User: What is the target?

Advisor: It is a PemK/MazF family toxin from a type II toxin-antitoxin system of Prauserella, possibly just one domain of the protein.

User: The binder is a nanobody, numbered sequentially along its chain. Where does it sit?

Target sequence: MTAPDVRTGQVWFVQLDPTVGHEQRGDRPALVISSPEHLALWNGRVAVVVPLTSQQKPFRFRPEVAPNSWAICDQPRTVDTRRFRRRATELDPTPDTFADVCTIVAKMIHTP

Starting nanobody: EVQLVESGGGLVQAGGSLRLSCVASGITVRRSILAWYRQPPGNERDWVATIGRSFIDYADSVKGRFTVSRDNAKNTLYLQMNSLEPEDTATYYCWDFQNDIWGQGTLVTVSS

Computed backbone of the complex, before any changes:
Amino acid sequence: MTAPDVRTGQVWFVQLDPTVGHEQRGDRPALVISSPEHLALWNGRVAVVVPLTSQQKPFRFRPEVAPNSWAICDQPRTVDTRRFRRRATELDPTPDTFADVCTIVAKMIHTP
Amino acid sequence: EVQLVESGGGLVQAGGSLRLSCVASGITVRRSILAWYRQPPGNERDWVATIGRSFIDYADSVKGRFTVSRDNAKNTLYLQMNSLEPEDTATYYCWDFQNDIWGQGTLVTVSS
Repeated sequence: MTAPDVRTGQVWFVQLDPTVGHEQRGDRPALVISSPEHLALWNGRVAVVVPLTSQQKPFRFRPEVAPNSWAICDQPRTVDTRRFRRRATELDPTPDTFADVCTIVAKMIHTP
Repeated sequence: EVQLVESGGGLVQAGGSLRLSCVASGITVRRSILAWYRQPPGNERDWVATIGRSFIDYADSVKGRFTVSRDNAKNTLYLQMNSLEPEDTATYYCWDFQNDIWGQGTLVTVSS
């Protein structure tokens, strides 16, 4: 199966959970935050994503990226793009929203 | 060097309004994630509001009464405080999330 054409700033439905799921409807929308350089390094087979949730929580670092969709910026994950199921263009963030997500994620990483 | 300078604090009667300013240098408020915090006398700092490029979030205790905004031409963050209560008495600080820089604070006293 050919790997999906994954690009920075896209939202995809991605299988993020381990293989624990009753209906295999464990796919979650997730925002690709990998740089184009990172994606090219692995020929699009590996991406860093931020999961989206429909559950707004009292946590001031979950920007709303689309109606009723919040980015869980403190839970970035590296995933194999074979887990990407469906492109969700309707959830793509604006450039400003994308920049906010990346800024928050970067702050979660210690930078000496 | 990043600097944040708050102003506009003072004495106000309950039910009144006050507008705080935070003038920034060394950053561009348009492209920043900035926040207001407050420290009541004898207590720890409490989060008040956060503004990013494309989102604004408020603490429940101030929703509907306080409004965050910015003037990009003046590189200034504002906090409009309406319907003030004695419990809003605090030193108010602006904070730059990305650089972890605080202003010196401005005192707001709400009298009954």

Advisor: The site combines a helical face of the target (D96, T97, A99, D100, T103, I104, K107) with a loop running from P58 to P63. All structures and effects discussed here are computed predictions about the interface, not measurements.

User: Would you expect D57N to help this binder engage the target?

Advisor: Yes, it is predicted to help. In CDR2, D57 only grazes the target's F59 and R60, whereas asparagine hydrogen-bonds to the backbone of target F59 and R62. Its amide can donate hydrogen bonds as well as accept them, which probably suits this loop. The binder's T50 also gains a bond to the target's R60 backbone. This variant becomes the reference.

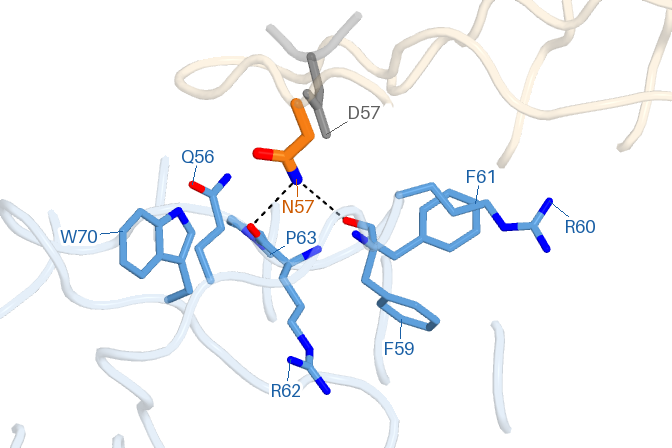
D57N beside target F59, R60 and R62, with the old side chain gray, the new one orange and target residues blue. Here and below, any dashes link polar atoms that lie close in one sampled model; the text counts only contacts that most of the models share.

User: Would you expect F55L to loosen the binder's hold?

Advisor: No, the predicted hold is about the same. F55, in CDR2, rests against target P63, D100 and I104. Leucine keeps P63 and makes a backbone hydrogen bond to D100, so a ring appears dispensable, although some neighbouring contacts lapse. The reference stays.

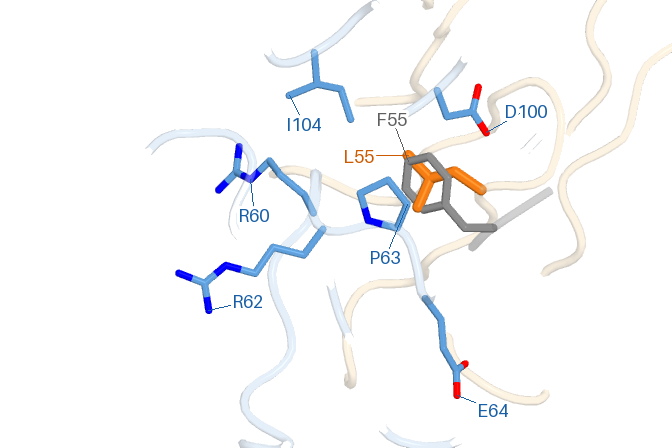
F55L with target P63, D100 and I104.

User: Does I33F favour binding or disfavour it?

Advisor: It strongly disfavours predicted binding. I33, in CDR1, lies against target T103 and I104. Phenylalanine touches F61, D100 and I104, while the binder's S54 loses its bond to the target's T97 backbone. The ring may be too bulky, but other bonds form, and the contacts don't explain so large a drop.

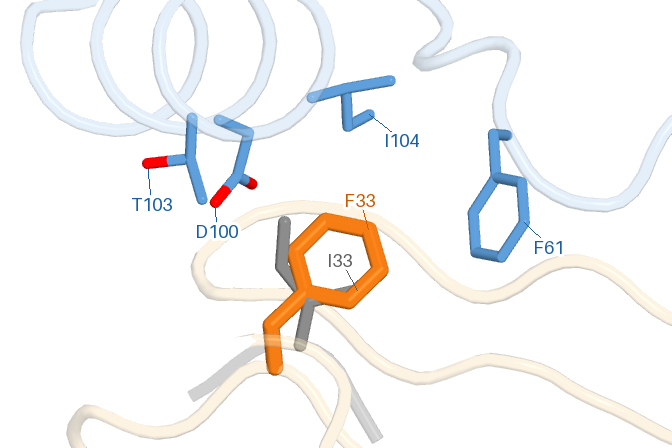
I33F among target F61, D100, T103 and I104.

User: What's the verdict on F97Y?

Advisor: Neutral, with predicted binding about unchanged. This CDR3 phenylalanine contacts target F61, T103, I104 and K107. Tyrosine gives up T103 but hydrogen-bonds to the I104 backbone, apparently an even trade. It isn't carried forward.

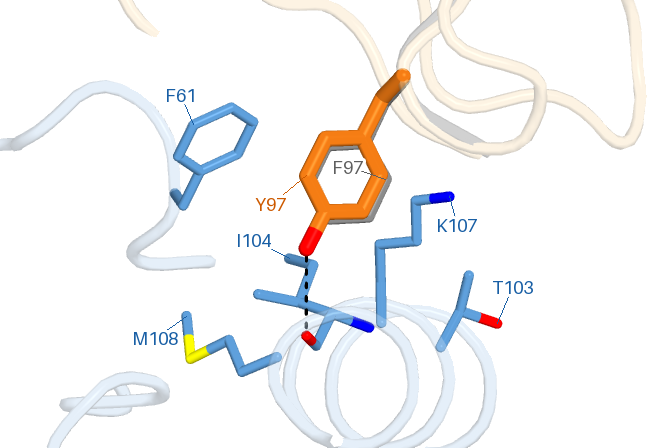
F97Y near target F61, T103, I104 and K107.

User: Would you expect R53E+F97Y to help engagement?

Advisor: No, it should hinder engagement severely, and the model finds no reliable placement for the binder. R53, in CDR2, normally lies along target D96, A99 and D100, forming a salt bridge with D100. Since F97Y alone is neutral, suspicion falls on the glutamate, which would face acidic residues.

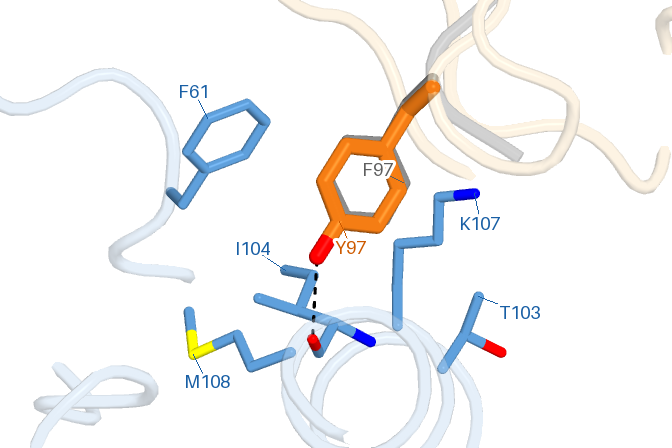
The F97Y edit of R53E+F97Y, with target F61, I104 and K107.

User: Would you expect R53D to loosen the hold?

Advisor: Yes, the predicted hold loosens greatly, again without a trustworthy binding position. This time position 53 changes alone. Aspartate lacks arginine's reach and reverses its charge, so repulsion from target D96 and D100 probably adds to the lost contacts.

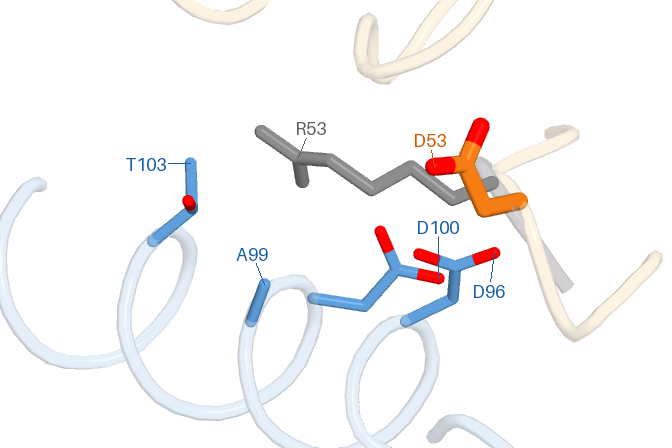
R53D with target D96, A99 and D100.

User: Does S54H favour binding or disfavour it?

Advisor: The prediction disfavours it. This CDR2 serine hydrogen-bonds to both the side chain and backbone of target T97. Histidine leans against target D96 and T97 without those bonds, and the salt bridge from binder R53 to target D100 disappears. A small hydroxyl seems to fit better this close to the helix.

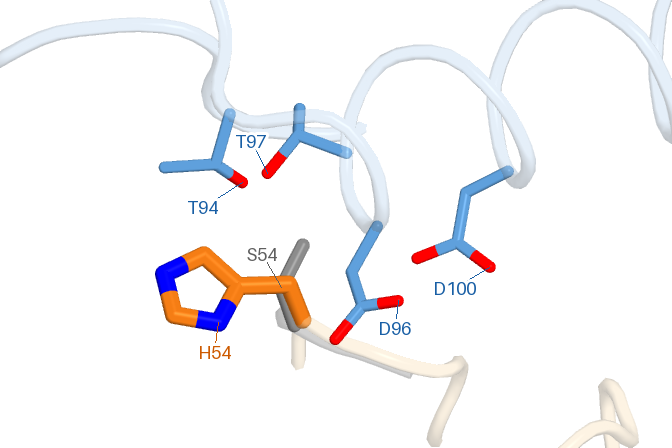
S54H beside target D96, T97 and D100.

User: What's the verdict on F97L?

Advisor: Neutral, as computed binding hardly shifts. Leucine loses target T103 and I104 but keeps F61 and K107. It gains a backbone hydrogen bond to K107 while the binder's Q98 loses its own. The position seems to accept several sizeable, largely nonpolar side chains. The reference keeps phenylalanine.

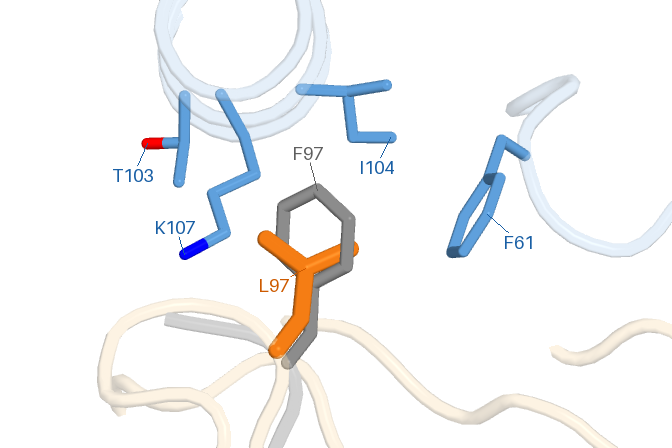
F97L with target F61, T103, I104 and K107.

User: Would you expect G52K+R53V to help engagement?

Advisor: No, engagement should suffer badly, and no dependable complex is predicted. The binder's G52 sits just within reach of target D100, so lysine may crowd CDR2, while valine removes R53's length and charge. Their effects can't be separated, but a positive charge next door doesn't rescue this variant.

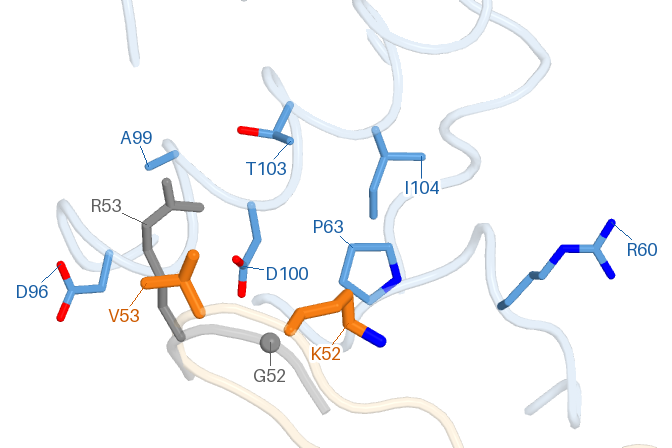
G52K+R53V with target D96, A99 and D100.

User: Would you expect F55E to loosen the hold?

Advisor: Yes, it is predicted to loosen sharply. The binder adopts a different pose, in which glutamate makes no lasting target contact. In phenylalanine's place, a carboxylate would sit between the target's nonpolar P63 and I104 and close to acidic D100, plausibly a poor match for all of them.

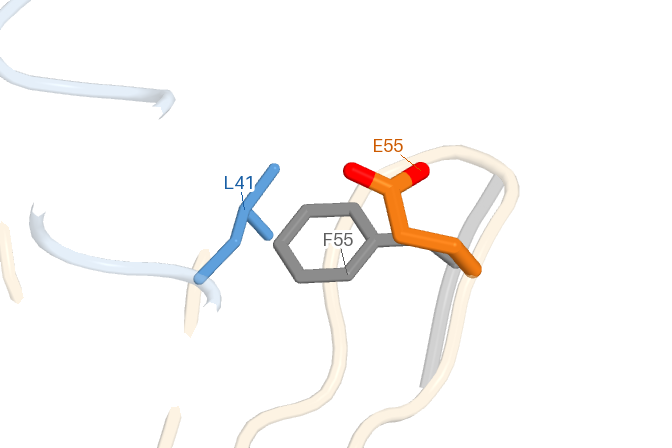
F55E near target L41, with the old binder laid onto the new pose.

User: Does F55I favour binding or disfavour it?

Advisor: It disfavours binding in the model. Isoleucine retains target P63 and D100 but misses I104. The binder's Y37 and T50 lose hydrogen bonds to target R60, and its R53 loses the salt bridge. Leucine is tolerated despite similar losses, so isoleucine's branching near the backbone may be the difference.

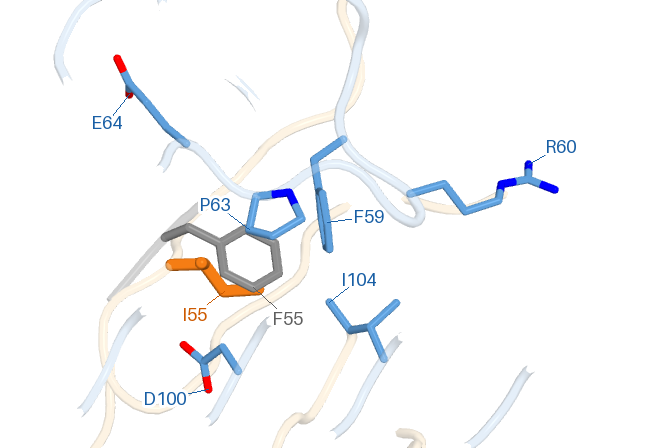
F55I with target R60, P63, D100 and I104.

User: What's the verdict on F55H?

Advisor: Unfavourable, with much weaker predicted binding. Histidine touches target P63 and hydrogen-bonds to D100, but leaves I104, and the binder's N57 loses its bond to the target's F59 backbone. A ring alone isn't enough: this spot appears to prefer a nonpolar side chain of suitable shape.

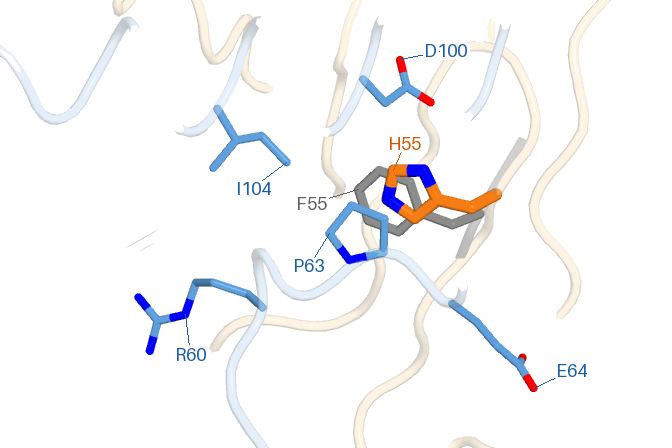
F55H near target P63, D100 and I104.

User: Would you expect T50E to help engagement?

Advisor: Yes, it should help. T50, in CDR2, hydrogen-bonds to the backbone of target R60. Glutamate lies against R60 and F61, forms a salt bridge with R60 and bonds to the F61 backbone. Meeting the loop's positive charge likely outweighs losses elsewhere, including binder W95's contact with target F61. The reference now carries D57N+T50E.

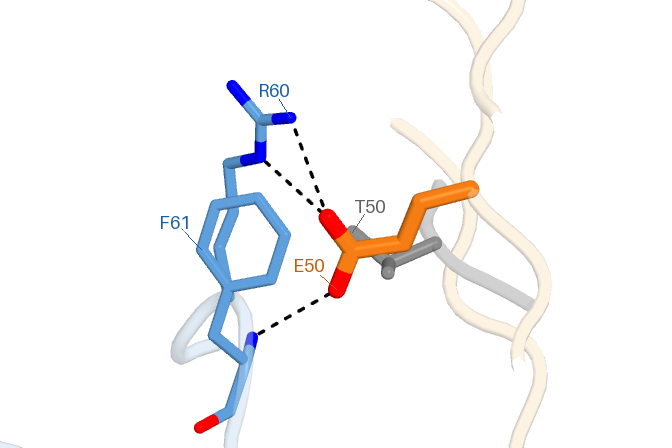
T50E beside target R60 and F61.

User: Would you expect R31L+F55L to loosen the hold?

Advisor: No, the predicted hold tightens. Position 31, in CDR1, has no consistent target contact as either arginine or leucine. L55 again trades phenylalanine's broader packing for target P63 and a backbone bond to D100, and binder W95 regains target F61. F55L alone is neutral on the earlier reference, but neither edit is isolated on this one, and the contacts leave the gain largely unexplained. Both join the reference.

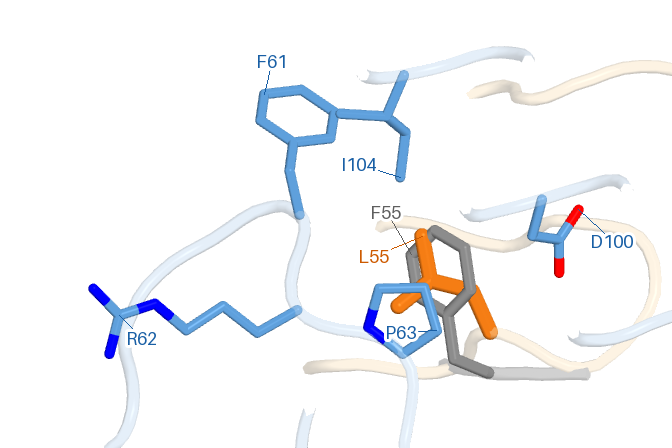
The F55L edit of R31L+F55L, with target F61, P63, D100 and I104.

User: Does S54E favour binding or disfavour it?

Advisor: It heavily disfavours predicted binding. Serine's side-chain hydrogen bonds to target T97 and D100 vanish, and glutamate brings negative charge close to target D96. The salt bridge between binder E50 and target R60 also goes. As with histidine, a larger residue displaces a well-placed hydroxyl, here probably adding repulsion.

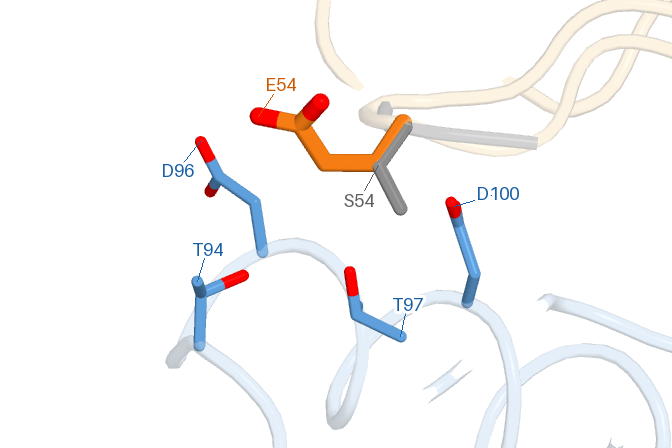
S54E with target D96, T97 and D100.

User: What's the verdict on R53I?

Advisor: Unfavourable, with binding computed to be far weaker. Isoleucine keeps target D96, D100 and the backbone bond to D100, losing only A99. Arginine shows no salt bridge in this reference, so the contacts explain little. Its length and general attraction to the acidic helix may both matter.

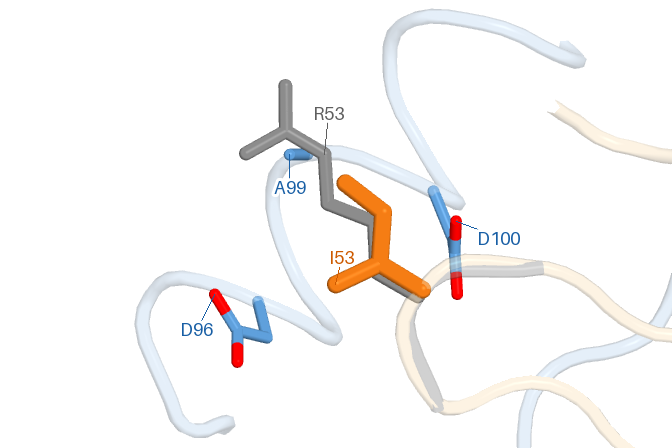
R53I beside target D96, A99 and D100.

User: Which design comes out best overall?

Advisor: The one carrying R31L+T50E+F55L+D57N, which has a confidently modelled interface and is predicted to bind far better than the start.

Final nanobody: EVQLVESGGGLVQAGGSLRLSCVASGITVRLSILAWYRQPPGNERDWVAEIGRSLINYADSVKGRFTVSRDNAKNTLYLQMNSLEPEDTATYYCWDFQNDIWGQGTLVTVSS

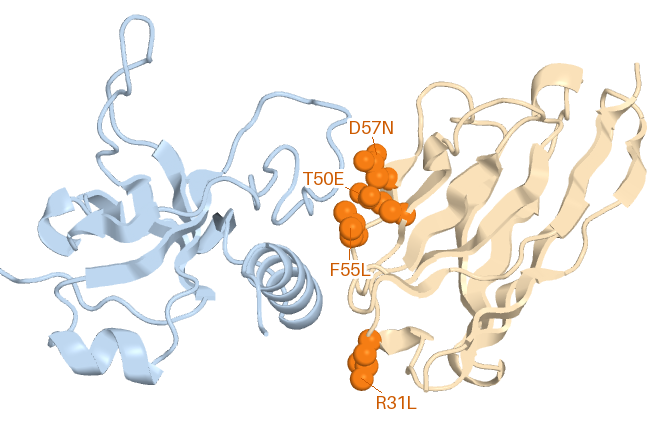
The whole final complex, with the target pale blue, the binder pale orange and side chains that differ from the start as orange spheres.

User: So what does this target want from a binder?

Advisor: The predictions favour matching each part of the site's charge. At the acidic end of the helix, they favour binder R53, with R30 pairing with target D96, and a small hydrogen-bonding serine at 54. Facing the target loop, they favour glutamate at 50 for target R60 and asparagine at 57 for the backbone, supported by the binder's framework Y37 and W47.

For the target's nonpolar F61, P63 and I104, they favour isoleucine over phenylalanine at binder position 33, leucine or phenylalanine at 55, and phenylalanine, tyrosine or leucine at 97. They argue against replacing R53, enlarging S54, putting isoleucine or histidine at 55, and placing acidic side chains anywhere from 53 to 55.